# Antibody Fv interface edits against a Comamonas FHA domain-containing protein

Target, an FHA domain-containing protein from Comamonas: MAKDILVKDKKRLSLHTWSVEEGFSTIGRDPGSRFMLDHPSVSRSHGAFFLRERAGVLTIEDHGSTNGTLVNGVPVKRKILFAGDVVQIGDFQLYILQGSAAQGQPGPALGSGRA

Starting Fv: VH: EVQLQQSGPELVKPGASVKMSCKASGYDFTSYDMHWVKQKPGQGLEWIGYIDPSLDNTKYNEKFKGKATLTSDKSSSTAYMELSSLTSEDSAVYYCARSSSLDYWGQGTLVTVSA VL: DIVMTQSPATLSVTPGDRVSLSCRASQSILHVLHWYRQKSHESPRLLIKYASQRESGIPSRFSGSGSGSDFTLSINSVEPEDVGVYYCQNHYDGRITFGSGTKLEIK

In silico complex, binder last:
Amino acid sequence: MAKDILVKDKKRLSLHTWSVEEGFSTIGRDPGSRFMLDHPSVSRSHGAFFLRERAGVLTIEDHGSTNGTLVNGVPVKRKILFAGDVVQIGDFQLYILQGSAAQGQPGPALGSGRA
Amino acid sequence: EVQLQQSGPELVKPGASVKMSCKASGYDFTSYDMHWVKQKPGQGLEWIGYIDPSLDNTKYNEKFKGKATLTSDKSSSTAYMELSSLTSEDSAVYYCARSSSLDYWGQGTLVTVSA
Amino acid sequence: DIVMTQSPATLSVTPGDRVSLSCRASQSILHVLHWYRQKSHESPRLLIKYASQRESGIPSRFSGSGSGSDFTLSINSVEPEDVGVYYCQNHYDGRITFGSGTKLEIK
């Protein structure tokens, strides 16, 4: 089951939604990125999401980006994400939405399965 | 179809310079970094650096600073590498390759430095 | 620089064998590891990107695994056209380093 992410460009007020699917999904300025952010503040190979749908675990990775990746204002190299978290990549804010677990397993409420 | 067409082989004398080209087609040239890689006969691969054609910025392996100069021409979708002060250690095949994942490679340019 | 160590240096195998090629990084590179095959007198070809994602057109007998600092390329059943030198590569810190290669040969 995919995890929905609301993408907001801080300066242009544009909004759209990404649906992250099982496995590894790249984020970057390169057109070949699964999730492209076409702005100079974003590295070409900036990072990636890693989703284990069965476990309900979504991870963000930073791949040595120029401007870094922040989760709730804190720079990270790798971090497990929960609903309500905000990831900043360059001029973009990525809001981790409450996912619906349509796999027949009751999804724990937001914040379950984390420390 | 993405293609990287490199210039032909070069036979040069020690102390001279050589400039080789890598013409890109089948994609938007300014959307990806162009990397250069050295391979001496029978040996492994060695990264030289890259150029970002959209920003005209470069990054070099320290070993090649002062040896290699990377430029590009957006109007012809062509990347260039110039090697200066040639010695026998510069005799190699030189590849251009697209993006940090090196997903497409040119056919290589053979440089032979001989008195 | 991040040092990439490949082993073994050479593998001599019979067609049909299952083989595993090792690549180790001197520090964690998360999933930023790519595999290439270079046949004699040819350019390298990308096989696997980001540790486990097989490129389009690459046979399913090739698979990659690992994360962090230890990575493996597996060939389920070696075919004669798999002869060549296999390289791993990372670009985790915006610089590229290659492993020294593993030569795969028949016999």

All complex structures were predicted, and effects on binding were computed from their interfaces rather than measured.

## Contacts around target R44 and H63

Variant 1 combined H:S54W, H:L55Y and L:V32N (H: and L: mark the sequentially numbered heavy and light chains; target residues have no prefix). In the starting design, the first baseline, H:S54 hydrogen-bonded to R44, H:L55 grazed R29 and L:V32 rested against H63. Computed binding went down sharply, and no reliable pose emerged. Two aromatic rings may have crowded the arginines, or asparagine may have suited H63 less well than valine.

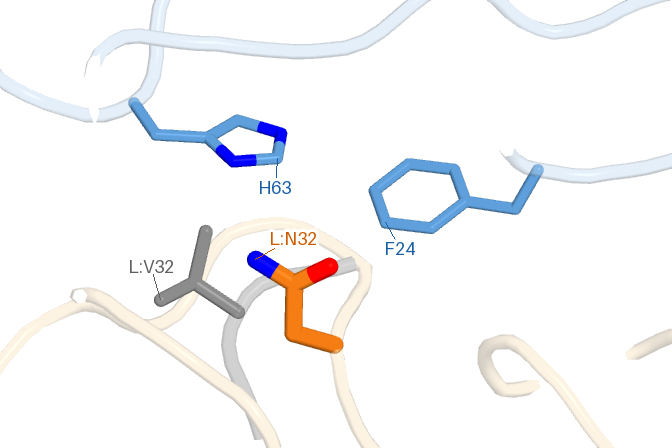
L:V32N beside target F24 and H63, with the old side chain gray, the new one orange and target residues blue. Here and below, any dashes link polar atoms that lie close in one sampled model; the description keeps to bonds found in a majority of the models.

Variant 2 carried H:D33Q, H:D52Q and H:S54N. Both aspartates had formed salt bridges with R44, H:D52 also paired with R29, and H:S54 hydrogen-bonded to R44. The calculation strongly disfavored the variant and could not place it with confidence. Removing two negative charges opposite the arginines was the likely cause.

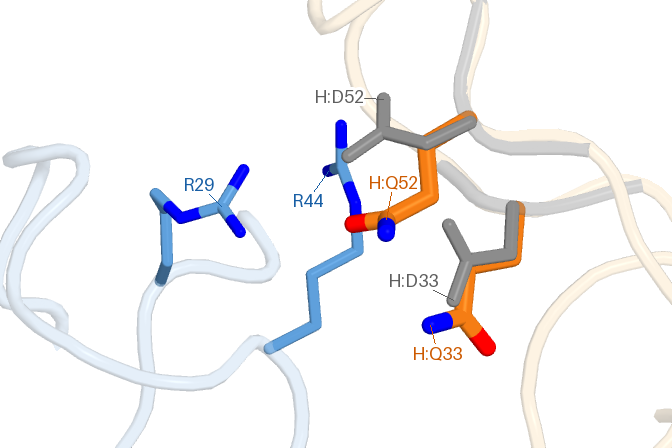
H:D33Q and H:D52Q, overlaid on the baseline pose, near target R29 and R44.

Variant 3 introduced H:D33E, H:S100L and L:Y92F. H:D33 had paired with R44, H:S100 brushed S45, and L:Y92 shared a backbone hydrogen bond with G64. Predicted binding was essentially unchanged, and the baseline stayed. H:E33 lay against R44 without a salt bridge, suggesting that this charge pair was dispensable here. H:L100 still brushed S45, and L:F92 kept the backbone bond, which requires no side-chain hydroxyl.

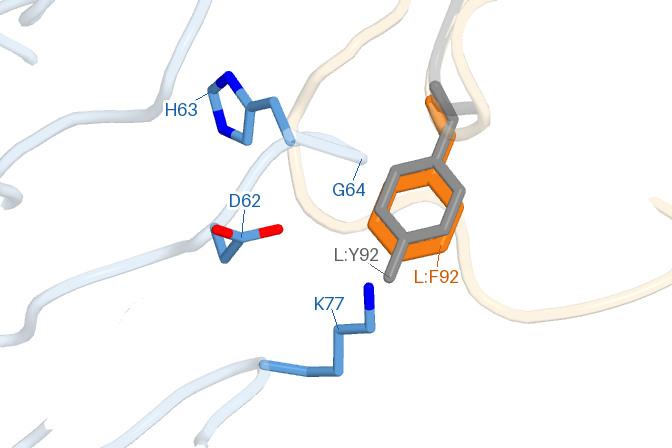
L:Y92F beside target D62, H63, G64 and K77.

Variant 4 paired H:S31D with L:H31L. H:S31 had contacted P31 and made a backbone hydrogen bond to R44, while L:H31 lay against F24, F50 and E61, hydrogen-bonding to the last. The variant came out far behind in the prediction, with no dependable pose. Leucine's side chain cannot bond to E61, and the new aspartate may have been repelled by nearby D30.

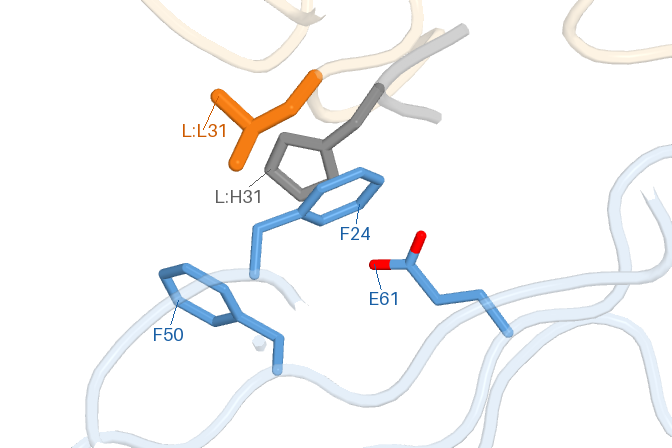
L:H31L beside target F24, F50 and E61.

In variant 5, H:D52E, H:S100I and L:V32I enlarged the residues that bridged R29 and R44, brushed S45 and contacted H63, respectively. The edits were predicted to diminish binding greatly, leaving no trustworthy complex. Because glutamate kept the charge, side-chain fit at one or more of these sites probably mattered.

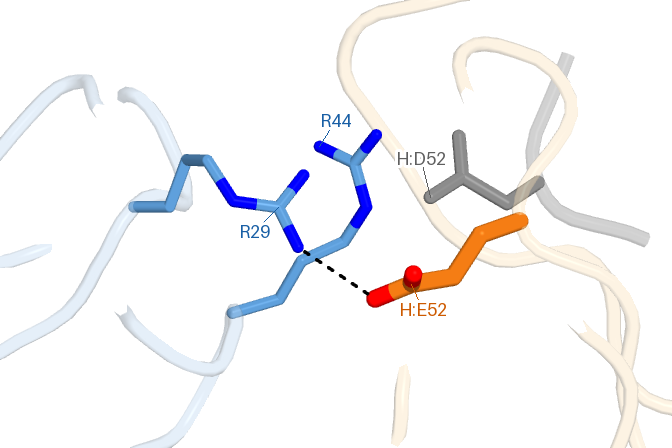
H:D52E beside target R29 and R44.

Variant 6 comprised H:D52T, L:Y50F and L:Y92S. H:D52 had held R29 and R44, L:Y50 lay against F24, T26 and H63, and the L:Y92 backbone bonded to G64. Computed binding fell steeply, and the pose was uncertain. The lost charge was a plausible cause, although the missing hydroxyl at L:50 or ring at L:92 could have contributed.

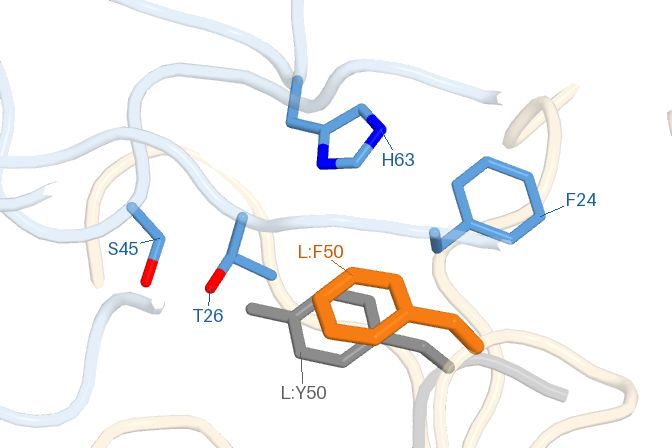
L:Y50F among target F24, T26, S45 and H63.

Variant 7 combined H:T30S, H:S31A and H:D52I. The first two positions had made backbone hydrogen bonds to R44, H:S31 also touched P31, and H:D52 paired with R29 and R44. The variant was predicted to bind much more weakly and had no reliable placement. Backbone bonds can often survive small substitutions, so a hydrocarbon facing two arginines seemed the likelier problem.

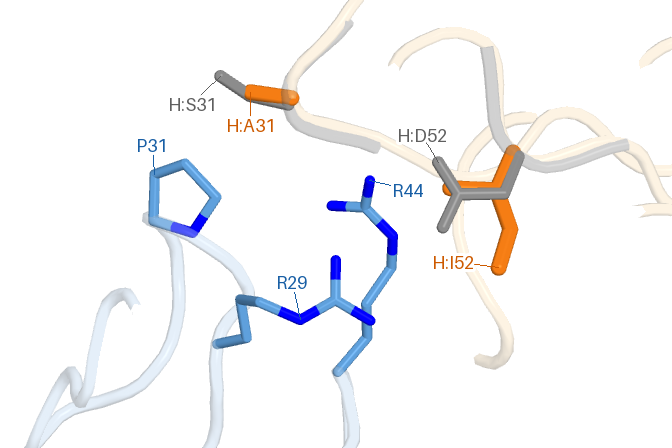
H:S31A and H:D52I, overlaid on the baseline pose, near target R29, P31 and R44.

Variant 8 carried H:Y32F, H:D33G and L:V32A. H:Y32 had covered D30 and P31, H:D33 paired with R44, and L:V32 met H63. The set was heavily disfavored by the calculation, which gave no convincing pose. Each edit removed atoms from a contacting residue, so the losses may have accumulated.

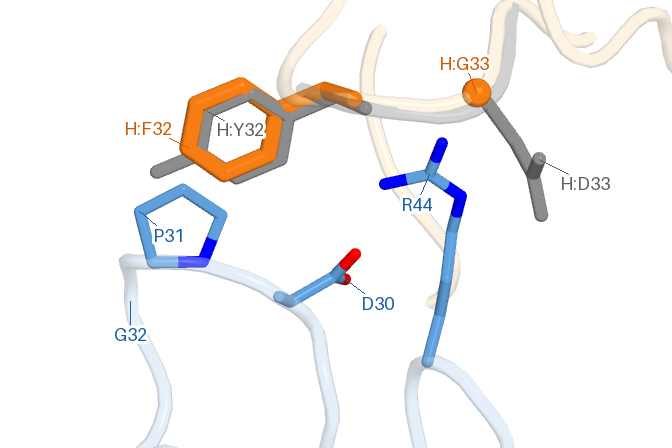
H:Y32F and H:D33G, overlaid on the baseline pose, near target D30, P31, G32 and R44.

## The CDR3 loops and CDR-L1

Variant 9 introduced H:S101Y and L:G94E at CDR3 positions that had lacked consistent target contacts. The pair was predicted to boost binding and became the baseline. H:Y101 lay against D30 and hydrogen-bonded to it, while L:E94 bonded to S43 and T66, whose hydroxyls suit a carboxylate. Further hydrogen bonds linked H:S99 to D30 and both L:Y50 and L:H91 to S45, although the L:Y92 backbone bond to G64 disappeared. The wider polar network probably explained the gain, but neither edit was tested alone.

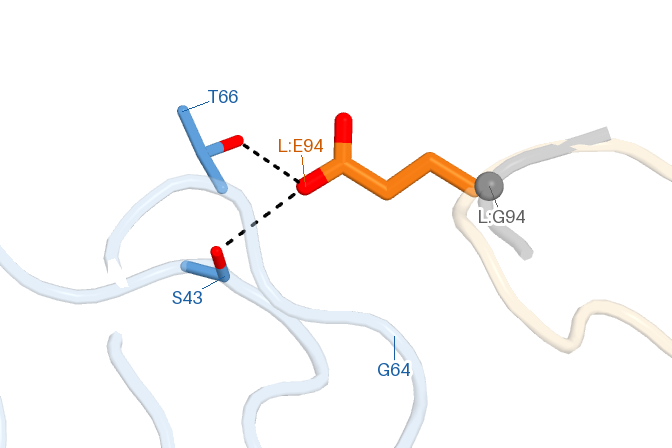
L:G94E beside target S43, G64 and T66.

Variant 10 added H:S54G, H:S100N and L:L30F. H:S54 had bonded to R44, H:S100 grazed S45, and L:L30 contacted E61 and R78. Computed binding held roughly level, and the edits were not kept. L:F30 additionally reached K77, H:N100 bonded to S45, and H:L55 settled against R29 and P40. These gains may have been offset by losing the R44 bond and the packing of L:H31 against E61 and L:Y50 against H63.

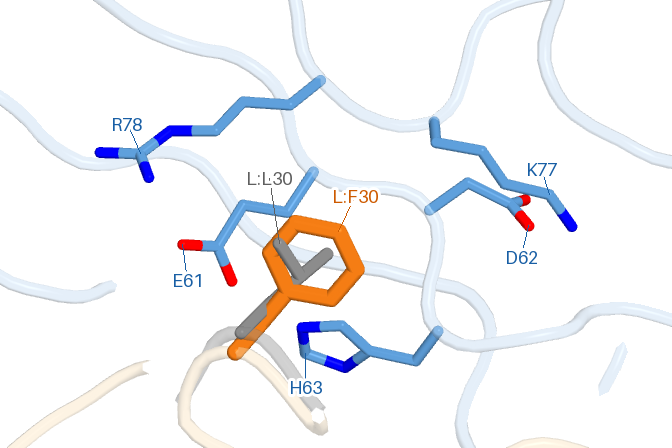
L:L30F beside target E61, K77 and R78.

Variant 11 combined L:L30F with H:N57K and L:D93G. L:L30 had touched E61 and R78, H:N57 had no stable partner, and L:D93 shared a backbone hydrogen bond with H63. This variant came out ahead in the prediction and replaced the baseline. L:F30 spanned E61, K77 and R78, L:G93 kept the backbone bond, and H:K57 only skimmed T66. The ring plausibly suited the aliphatic stems of those charged side chains, but it had also appeared in neutral variant 10 and could not take sole credit.

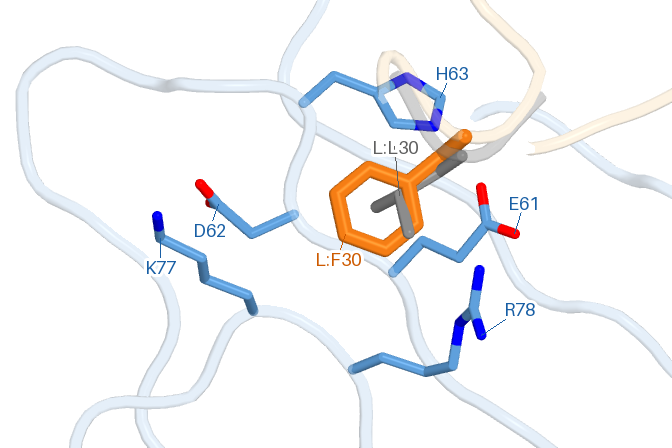
L:L30F among target E61, D62, H63, K77 and R78.

Variant 12 carried L:F30Q, L:H31A and L:Q53F. L:F30 had covered E61, K77 and R78, L:H31 contacted F24 and bonded to E61, and L:Q53 grazed F24. Computed binding dropped substantially. L:Q30 retained E61 and bonded to the K77 backbone, L:A31 and L:F53 touched F24, and H:K57 bonded to T66. These contacts apparently could not replace the ring's broad coverage and the histidine's bond to E61.

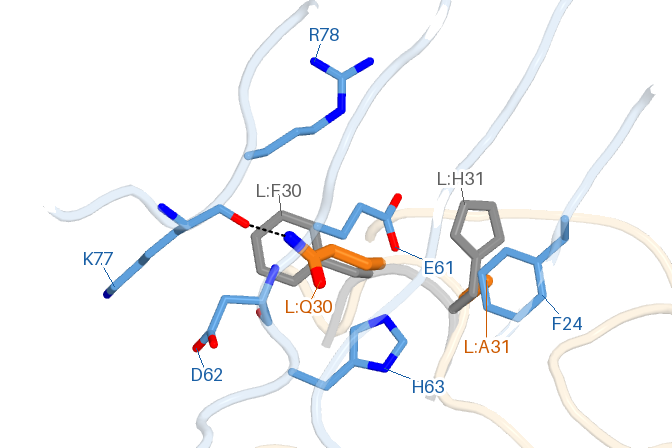
L:F30Q and L:H31A near target F24, E61, K77 and R78.

## Contacts around target S45, D30 and T66

Variant 13 paired H:S100N with L:I29V. The serine had lightly touched S45, and the isoleucine made no persistent target contact. The prediction hardly moved, so the baseline was retained. H:N100 merely brushed R44 and S45 and L:V29 gained no partner, consistent with both positions being peripheral.

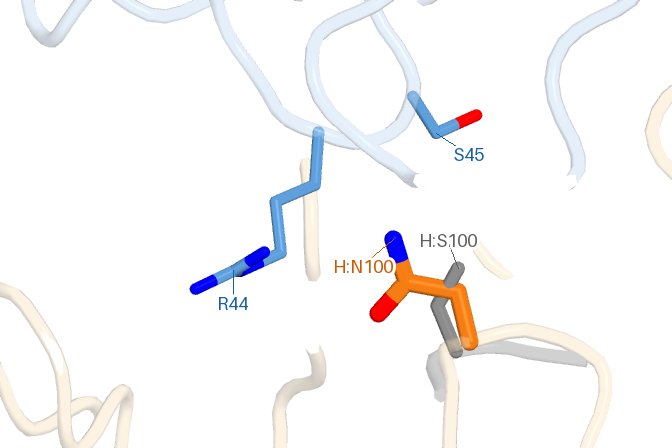
H:S100N beside target R44 and S45.

Variant 14 comprised H:S100Q, L:F30Y and L:H91I. H:S100 had grazed S45, L:F30 lay across E61, K77 and R78, and L:H91 both contacted and hydrogen-bonded to S45. Much weaker binding was predicted, without a credible pose. Isoleucine's inability to replace the histidine's bond offered one explanation, though the larger residues at the other sites might also have fitted poorly.

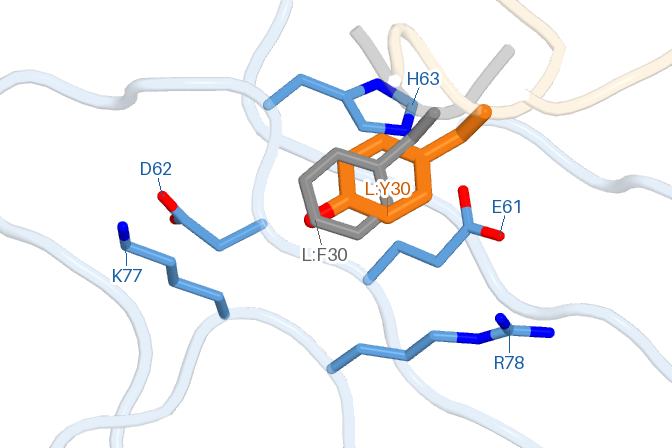
L:F30Y beside target E61, K77 and R78.

Variant 15 introduced H:Y101R, L:F30V and L:Y92D. H:Y101 had lain against and bonded to D30, L:F30 covered E61, K77 and R78, and L:Y92 rested on H63 and G64. The variant fell far behind in the prediction. H:R101 formed a salt bridge with D30, H:S100 bonded to S45 and L:Q53 met F24, but L:V30 reached only E61 and L:D92 scarcely touched its partners. Hydrogen bonds from H:S99 to D30 and from L:Y50 and L:H91 to S45 also vanished. The lost aromatic packing and polar links probably outweighed the gains.

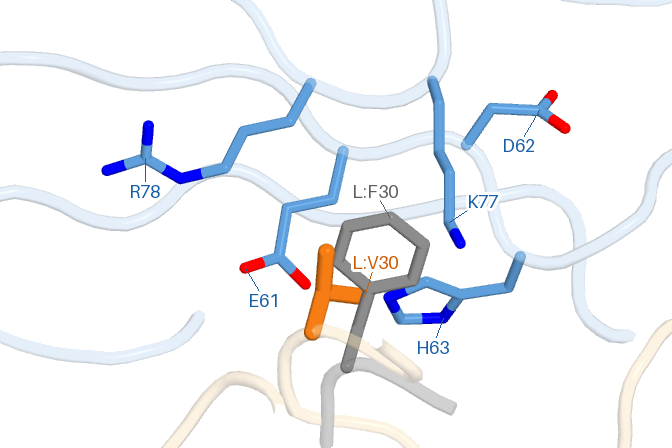
L:F30V beside target E61, K77 and R78.

Variant 16 combined H:Y32I, H:S99R and L:G93L. H:Y32 had contacted D30 and P31, H:S99 bonded to D30, and the L:G93 backbone bonded to H63. Computed binding stayed about the same, and the baseline stood. H:R99 lay against D30 in a salt bridge, while H:I32 kept only P31 and H:Y101 lost D30. L:L93 kept the backbone bond and touched G64, and L:E94 gained a bond to the T66 backbone. One way of engaging D30 seemed to have replaced another.

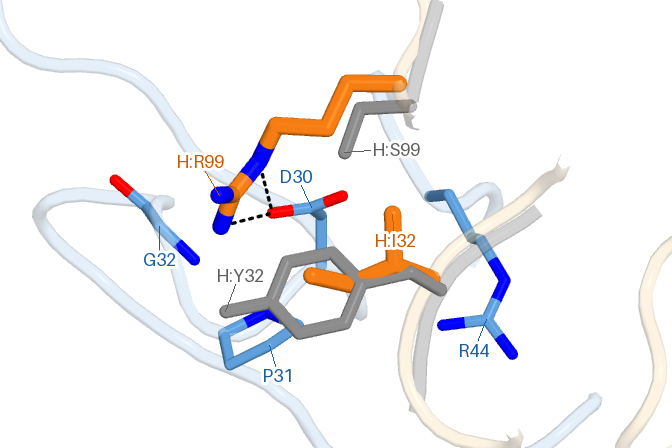
H:Y32I and H:S99R near target D30, P31, G32 and R44.

Variant 17 restored two starting residues through L:G93D and L:E94G. L:G93 had shared a backbone bond with H63, and L:E94 bonded to S43 and T66. The calculation disfavored the reversion. L:D93 kept the backbone bond and contacted G64, whereas L:G94 had no lasting contact, making the lost glutamate bonds the likelier cause.

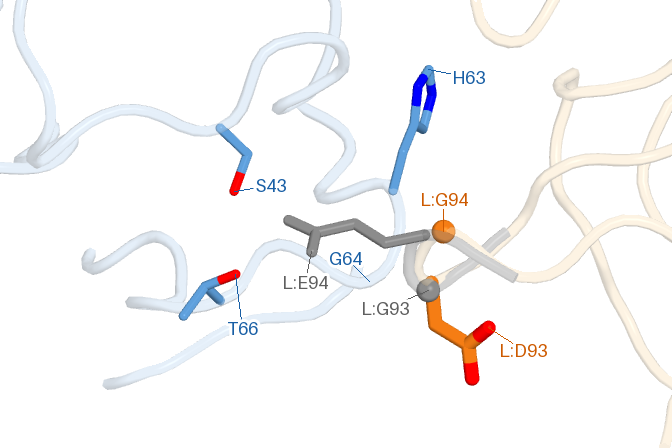
L:G93D and L:E94G near target S43, H63, G64 and T66.

## The whole interface

Variant 11 was the best design overall and was predicted to bind far more tightly than the start. It carried H:N57K, H:S101Y, L:L30F, L:D93G and L:G94E, and its interface was modelled with confidence.

Final Fv: VH: EVQLQQSGPELVKPGASVKMSCKASGYDFTSYDMHWVKQKPGQGLEWIGYIDPSLDKTKYNEKFKGKATLTSDKSSSTAYMELSSLTSEDSAVYYCARSSYLDYWGQGTLVTVSA VL: DIVMTQSPATLSVTPGDRVSLSCRASQSIFHVLHWYRQKSHESPRLLIKYASQRESGIPSRFSGSGSGSDFTLSINSVEPEDVGVYYCQNHYGERITFGSGTKLEIK

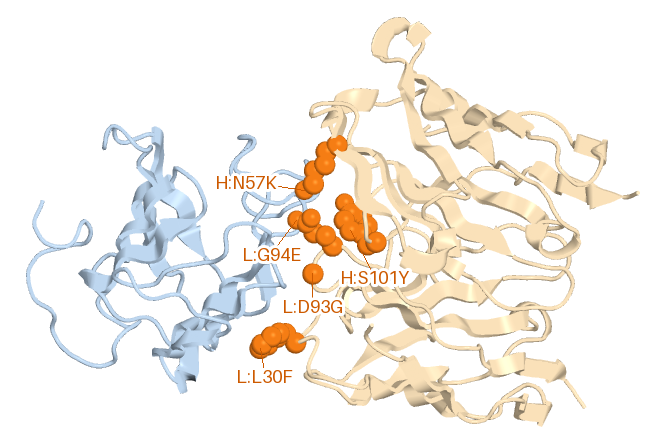
The final complex, with the target pale blue, the binder pale orange and side chains that differ from the start as orange spheres.

Because edits always came in groups, the preferences at single positions remained inferences. On the heavy chain, the predictions favored acidic residues facing R29 and R44, particularly aspartate at H:52, supported by H:D33 and backbone bonds from H:T30 and H:S31. Target D30 was suited by hydrogen-bond donors, namely H:S99 and H:Y101, and variants placing arginine at either site brought no net gain.

On the light chain, the predictions favored phenylalanine at L:30 across E61, K77 and R78, histidine at L:31 bonding to E61, and valine at L:32 and an aromatic ring at L:92 against H63. They also favored polar partners for the target's hydroxyl-bearing residues: L:Y50 and L:H91 for S45, and glutamate at L:94 for S43 and T66. Every variant that replaced H:D52, L:H31, L:V32 or the acquired L:F30 was strongly disfavored, even when the substitution was conservative, so those were the changes the predictions most clearly argued against.